Engineer: An asparagine at the end of a helix stands out on our target, a C40 family peptidase from Bacillota. The binder is a nanobody, and both chains are numbered sequentially, without an antibody scheme.

The target: MGVPYVWGGTAPDGWDCSGYTQYVMKENGITIPRTAVEQYNTGTAVNKTDLKAGDLVFFTTYKPGASHVGFYMGDGKFIHASSAAKEVTINSLSEDYYTQHYIGARRYIQ

The starting nanobody: QVQLQESGGGLVQAGGSLRLSCAASGSFYILYRSGWYRQAPGKQREFVAISLVIGDEIAGSVKGRFTISRDNAKNTVYLQMNSLEPEDTAVYYCNVAVFGFQYWGQGTQVTVSA

Modelled complex:
Amino acid sequence: MGVPYVWGGTAPDGWDCSGYTQYVMKENGITIPRTAVEQYNTGTAVNKTDLKAGDLVFFTTYKPGASHVGFYMGDGKFIHASSAAKEVTINSLSEDYYTQHYIGARRYIQ
Amino acid sequence: QVQLQESGGGLVQAGGSLRLSCAASGSFYILYRSGWYRQAPGKQREFVAISLVIGDEIAGSVKGRFTISRDNAKNTVYLQMNSLEPEDTAVYYCNVAVFGFQYWGQGTQVTVSA
């Protein structure tokens, strides 16, 4: 995604997917664990049909279990830090890859 | 892309009140923080107030006089400024952060005469 880096919202050097989610949550006053696995094991489980903007969505990618995470934005889209693209990007949950790799969602903001 | 427009500034006598508005084009998402900063001539920009999902924070120098609020239906954030003092004279800036990306308004002048 070409969403540019915005001054004042500096991402920490070395952002990965769960570091990005942790940073954004911290900016909103919410503490969540550092790793994708711990983020998946914490928070309230949310069915895919009940997703709300701000819910964390999790995928199995390079290893078994929760190895990737992003924020659901609404309208079937999520925003995440992609190590492959080396940037924060938006994808759709309906893309074949993300549909096949989706493992669940967690809510930290009621 | 989010664009912010401040309004509601102006000239007011000490002891008076003003209400600043910051209207956003587009939608705010639940994971955002919105706030107000100010900069007097020759000084650094300073924190005034911020609205977080977990609650509001107000700078100590204006606590009890200023309050922050939000109208999600209008995509608008407000700063209510009461009991204004000449030391409150500054350009006031709206700031919004959405999913880690920050946006700034162009600023609105507030001038408090003695």

Analyst: That is target Asn28, which the starting CDR1 and CDR2 both touch. CDR3 reaches target Phe71, Met73 and Ile79 on nearby strands. All structures and binding outcomes here are computed, not measured. Substitutions are in the binder, and each mutant is compared with the parent, the best design so far.

Engineer: True or false: R33I+I54Y is predicted to bind less tightly than the parent.

Analyst: True, much less tightly. In CDR1, Ile33 keeps the arginine's contact with target Glu27 and adds Asn28. In CDR2, Tyr54 trades target Gly29 for Ile30. The ring may be too bulky for that loop, but the substitutions aren't separable.

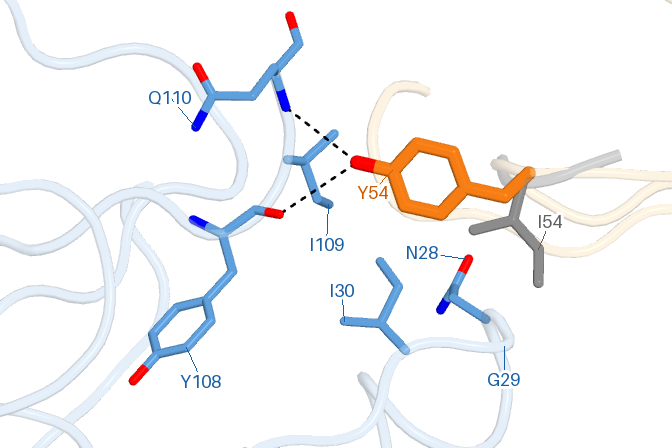
I54Y near target Asn28, Gly29 and Ile30, with the old side chain gray, the new one orange and target residues blue. Dashes in these pictures mark polar contacts in a single prediction; the description keeps to bonds found in a majority of the models.

Engineer: Suppose we swap in I30V+R33S+L52N. Is that an upgrade?

Analyst: No, a predicted downgrade. Val30 still meets target Ala53, and Asn52 still meets target Asn28. Ser33 only grazes target Glu27, where arginine rested, so lost reach may contribute.

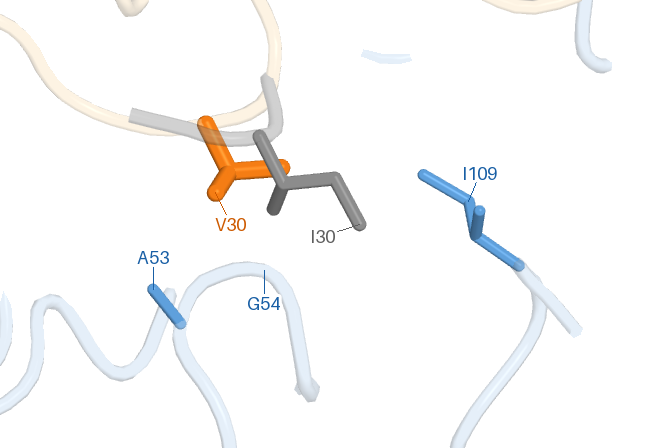
I30V beside target Ala53, Gly54 and Ile109.

Engineer: Does R33T+L52R improve or worsen binding?

Analyst: It improves predicted binding and becomes the parent. Like the leucine, Arg52 lies against target Asn28, but it also hydrogen-bonds to the Glu27 backbone. Thr33 moves from target Glu27 to Asn28, and binder Ile54 gains a backbone-to-backbone bond with Asn28. Helix ends expose carbonyls, which plausibly suits arginine's donors.

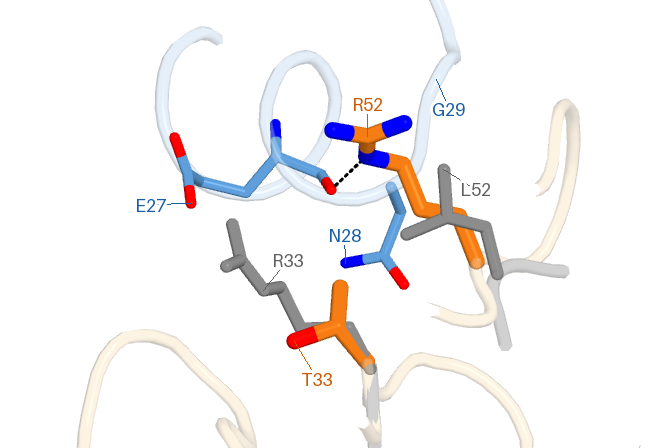
L52R and R33T with target Glu27, Asn28 and Gly29.

Engineer: If we make R52L+F101Q+Q102L, do we lose affinity?

Analyst: Yes, predicted affinity falls sharply, and the binder can't be placed reliably. The mutant gives up Arg52's hydrogen-bonding side chain and the CDR3 ring that covered target Val3 and Val88. Gln102 only brushed target Val6.

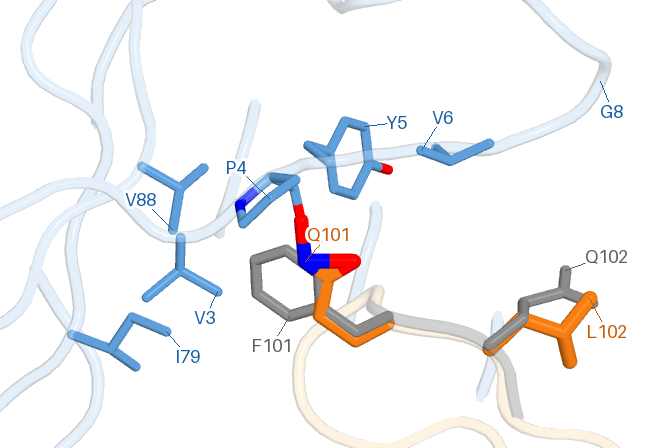
F101Q and Q102L near target Val3, Val6 and Val88.

Engineer: Rate L31I+I54H+F99V as positive, negative or null for affinity.

Analyst: Strongly negative in the prediction, with no trustworthy placement. In the parent, Leu31 sits among target Val24, Met25, Phe71 and Ile109, Phe99 covers target Phe71, Met73 and Ile79, and Ile54 lines the target's Gly29 loop. Reshaping these hydrophobic contacts together probably costs too much.

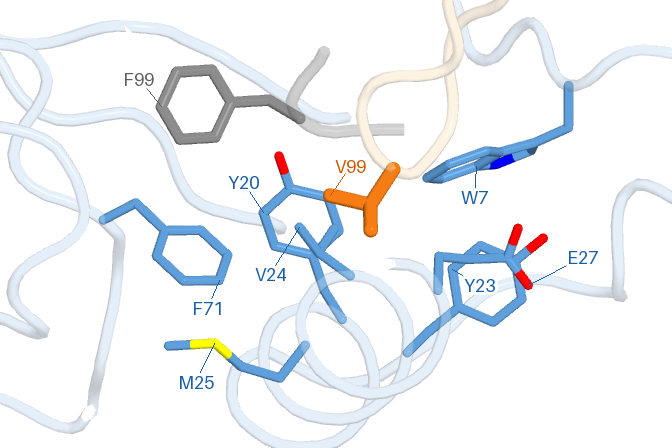
F99V laid onto the parent's pose, near target Tyr20, Val24 and Phe71.

Engineer: Does binding survive Y32L+F101L intact?

Analyst: No, it is predicted to weaken. Leu32 lacks the backbone hydrogen bond Tyr32 made to target Asn28. Leu101 leaves target Val3 and Val88 and merely skims Val6 and Ile79. Leucine may be too small to replace these rings.

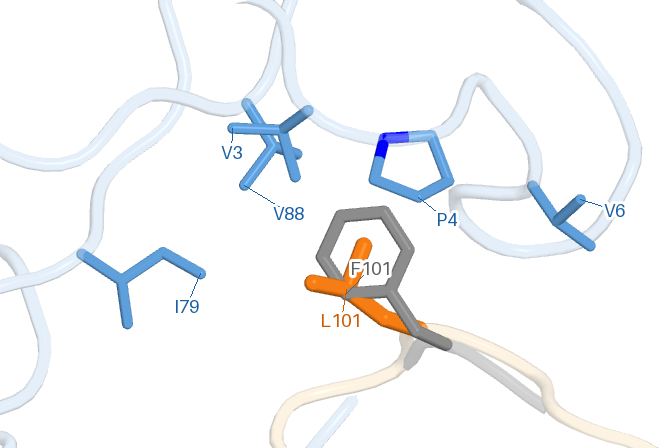
F101L among target Val3, Val6, Ile79 and Val88.

Engineer: True or false: G100P+F101Y binds less tightly.

Analyst: True, by a wide predicted margin. Pro100 takes over target Val88, and Tyr101 moves to target Ile79. The binder shifts, with CDR1 gaining contacts at target Met73 and Phe71 while binder residues 31 to 33 lose their hold on Asn28. Proline's rigidity may redirect CDR3.

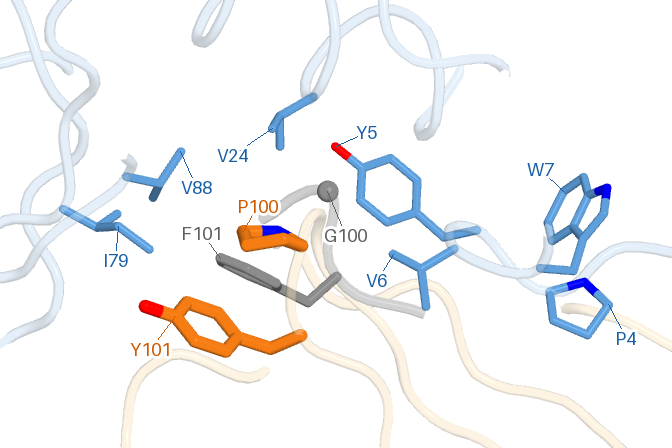
F101Y and G100P near target Val6, Ile79 and Val88.

Engineer: Would I30G+L31F+I54V be an upgrade?

Analyst: Yes, a predicted upgrade, and the new parent. Phe31 meets the same target residues as leucine: Val24, Met25, Asn28, Gly54, Phe71 and Ile109. The ring may fill that largely hydrophobic pocket better. Gly30 sheds only faint contacts, and Val54 keeps isoleucine's. The pose also shifts: Thr33 hydrogen-bonds to target Glu27 and Asn28, Val53 contacts target Ile109, and Tyr32 loses its bond. No substitution earns the credit alone.

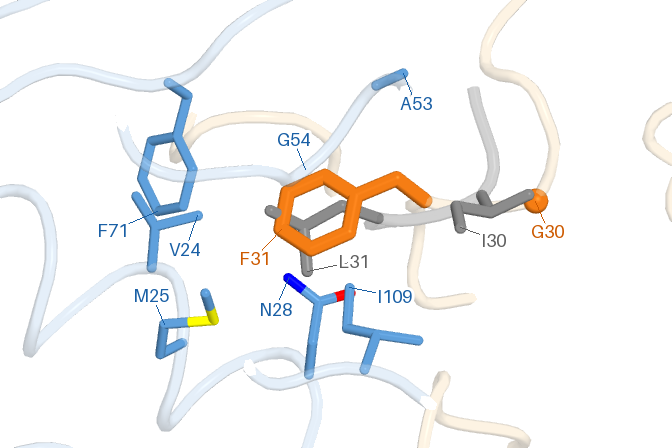
L31F and I30G with target Val24, Met25, Ala53, Phe71 and Ile109.

Engineer: Does F28L+T33R+D56T help or hurt?

Analyst: It helps predicted binding, so it is carried forward. The substituted residues don't explain why: Leu28 and Thr56 make no stable contact, and Arg33 forfeits threonine's hydrogen bonds. The gain may be indirect, since Tyr32 recovers its bond to target Asn28, Tyr29 rests on target Met73, and Arg52 reaches target Gly29.

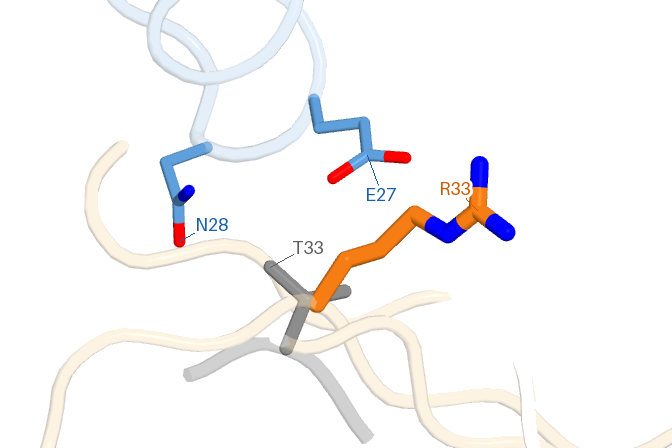
T33R beside target Glu27 and Asn28.

Engineer: Do we lose affinity with Y32W+V53T+V54T?

Analyst: Yes, heavily, by the prediction. Trp32 and Thr53 lose their predecessors' backbone bonds to target Asn28, and Thr53 hardly reaches target Ile109. Thr54 still bonds to Asn28 but leaves target Gly29. Threonine resembles valine in shape, so its polarity may be unwelcome here, though tryptophan could also be responsible.

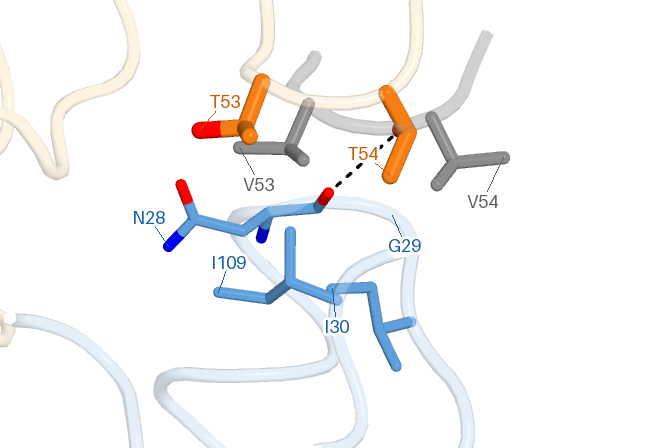
V54T and V53T with target Asn28, Gly29, Ile30 and Ile109.

Engineer: How do you rate F31M+V53A+V54I?

Analyst: Negative for predicted affinity. Met31 misses target Val24 and Met25, Ala53 falls short of target Ile109, and Ile54 leaves target Gly29. CDR2's backbone bonds remain, which points toward lost side-chain packing.

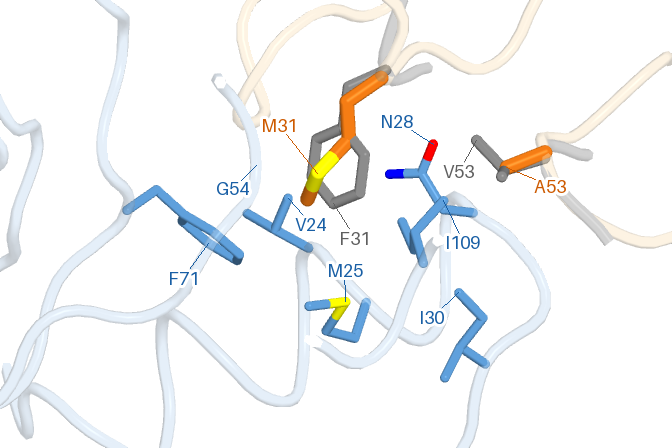
F31M and V53A near target Val24, Met25, Phe71 and Ile109.

Engineer: Does binding come through F31I+R52K+F99P intact?

Analyst: No, the model weakens it greatly. Ile31 loses target Val24 and Phe71, and Lys52 retains only target Asn28. Pro99 touches target Trp7 and Phe71 but loses Met73, Ile79 and the backbone bond to Tyr20, consistent with proline having no amide hydrogen. The binder shifts, and Tyr32 and Val53 lose their bonds to target Asn28.

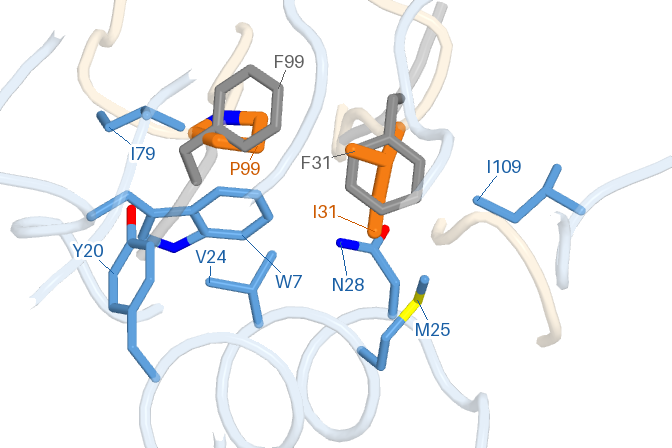
F31I and F99P among target Trp7, Tyr20, Val24 and Ile79.

Engineer: True or false: L28F+F31M+Y32F loosens binding.

Analyst: True, predicted binding is far looser. Phe28 only brushes target Ala53. Met31 loses target Val24, Met25 and Asn28, and Phe32 lacks the bond to Asn28. CDR1 seems less well seated against the helix.

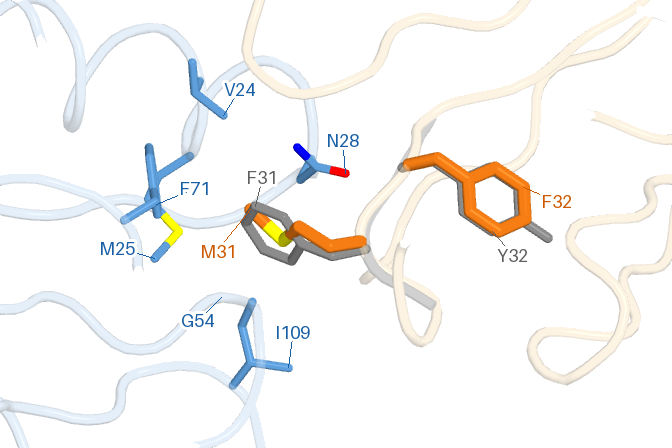
F31M and Y32F with target Val24, Met25 and Asn28.

Engineer: Suppose we try Y32M+V54A. An upgrade?

Analyst: No, a large predicted downgrade. Met32 and Ala54 both lose backbone bonds to target Asn28, as does Val53 in the shifted pose. Ala54 also leaves target Ile30. Side chains can hold a backbone in place, which may be what goes missing.

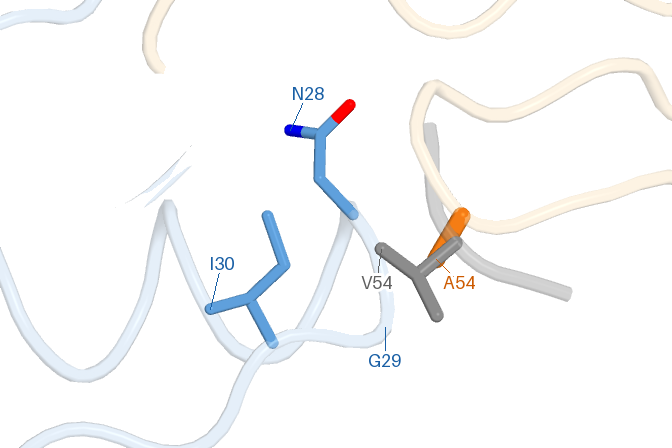
V54A beside target Asn28, Gly29 and Ile30.

Engineer: Is binding better or worse with R52L+F99S+G100Y?

Analyst: Much worse in the prediction, with no dependable docking. Leucine replaces the arginine along target Glu27 to Gly29, and small, polar serine replaces the ring on the target's hydrophobic strands. Tyrosine might also crowd the spot where Gly100's backbone bonded to target Glu27.

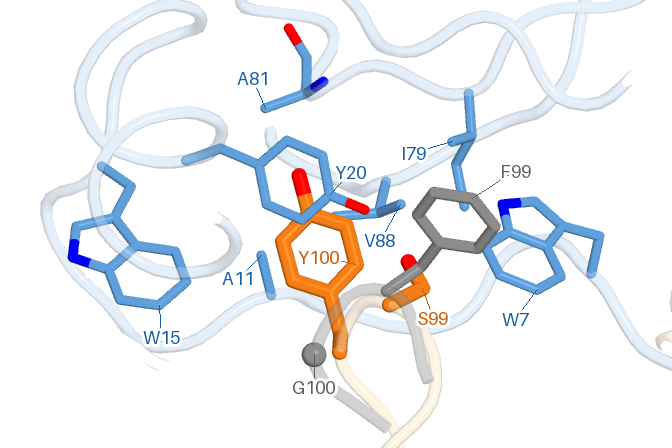
F99S and G100Y laid onto the parent's pose, near target Trp7, Tyr20 and Ile79.

Engineer: If we make V53F+F99A, does affinity fall?

Analyst: Yes, predicted affinity drops steeply, and the placement is uncertain. Phe53 adds bulk where valine fitted against target Asn28 and Ile109, while Ala99 is probably too short to cover target Phe71, Met73 and Ile79.

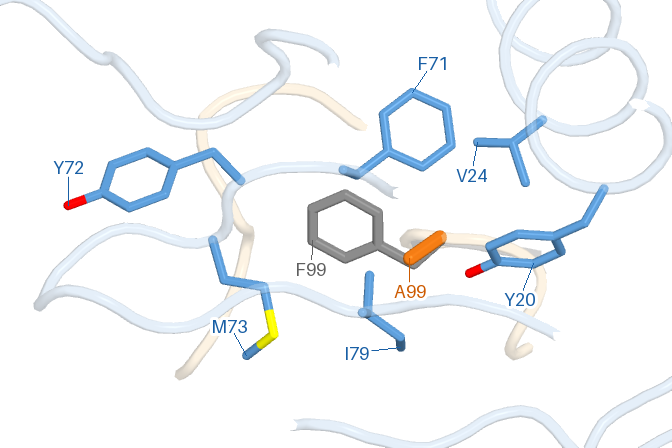
F99A near target Phe71, Met73 and Ile79.

Engineer: Positive, negative or null for Y29S+F31M+Y32F?

Analyst: Strongly negative, as modelled. Ser29 loses target Met73 and scarcely reaches Ala53, while Met31 again misses target Val24 and Met25. Phe32 keeps the backbone bond to target Asn28, so that bond apparently can't make up for thinner packing.

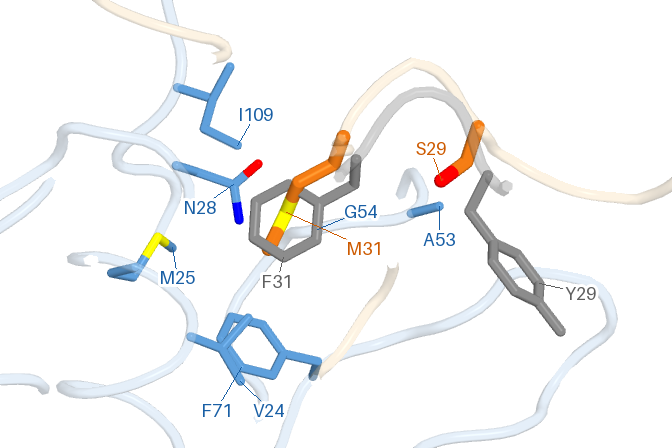
F31M and Y29S with target Val24, Met25, Ala53 and Phe71.

Engineer: Does binding withstand Y29L+F31L+Y32F?

Analyst: No, it is predicted to weaken badly. Leu29 also loses target Met73, and Leu31 loses target Val24 and Gly54. Arg33 gains a backbone bond to target Asn28, but residues 32 and 53 lose theirs. Leu31 served in earlier parents, so its neighbors probably matter too.

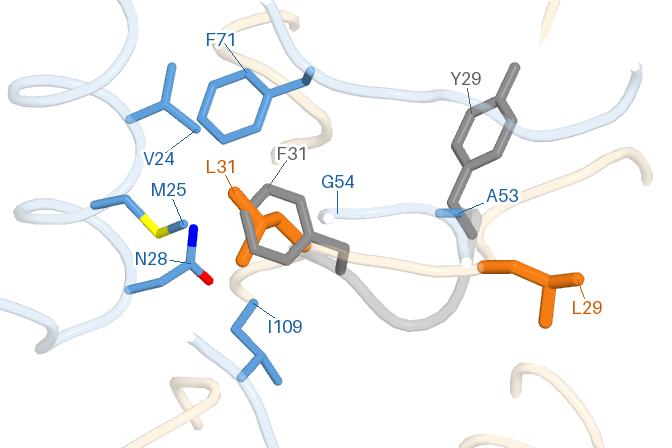
F31L and Y29L near target Val24, Ala53, Gly54 and Phe71.

Engineer: True or false: Y32T+R52D+F99L binds less tightly.

Analyst: True, far less in the prediction, and no reliable complex emerges. Asp52 brings negative charge where arginine lay against target Glu27, which could repel. Thr32 and Leu99 remove rings from positions that bonded to target Asn28 and Tyr20.

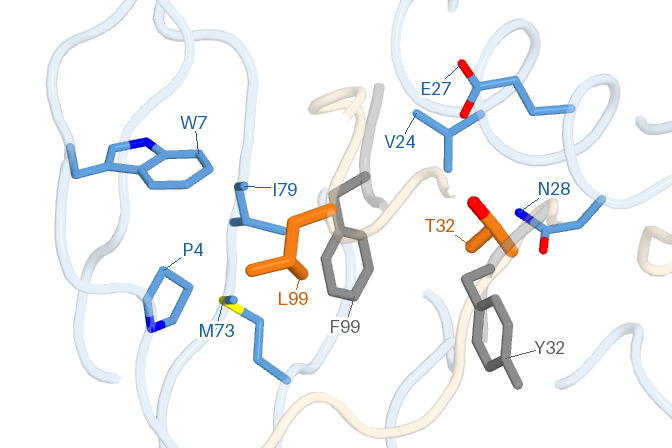
F99L and Y32T laid onto the parent's pose, near target Glu27, Asn28, Met73 and Ile79.

Engineer: Which design comes out best overall?

Analyst: The one carrying F28L+I30G+L31F+L52R+I54V+D56T, with Arg33 restored. It is predicted to bind far better than the start, through a confidently modelled interface.

Its sequence: QVQLQESGGGLVQAGGSLRLSCAASGSLYGFYRSGWYRQAPGKQREFVAISRVVGTEIAGSVKGRFTISRDNAKNTVYLQMNSLEPEDTAVYYCNVAVFGFQYWGQGTQVTVSA

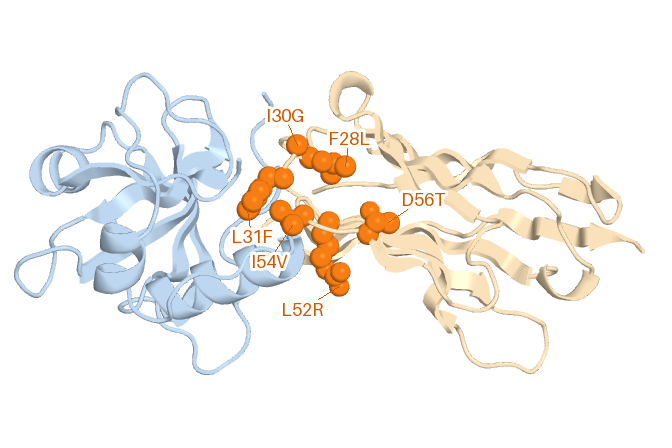
The whole final complex, target pale blue and binder pale orange, with side chains that differ from the start as orange spheres.

Engineer: So what does this target want?

Analyst: The predictions favor aromatic packing beside backbone hydrogen bonds to target Asn28. Binder Phe31 occupies the pocket lined by target Val24, Met25, Phe71 and Ile109. Phe99 covers target Phe71, Met73 and Ile79, Tyr29 meets target Ala53 and Met73, and Phe101 meets target Trp7 and Val88. Tyr32 and the compact, nonpolar Val53 and Val54 supply the bonds to Asn28. Arg52 suits the target's helix end, and Gly100 bonds to target Glu27 through its backbone.

Since substitutions always come in groups, individual preferences remain inferences. The predictions disfavor replacing Tyr29, Tyr32, Phe99 or Phe101, and putting methionine or isoleucine at binder position 31. They also argue against bulky, polar or very small side chains at 53 and 54, an acid at 52, and proline at 99 or 100.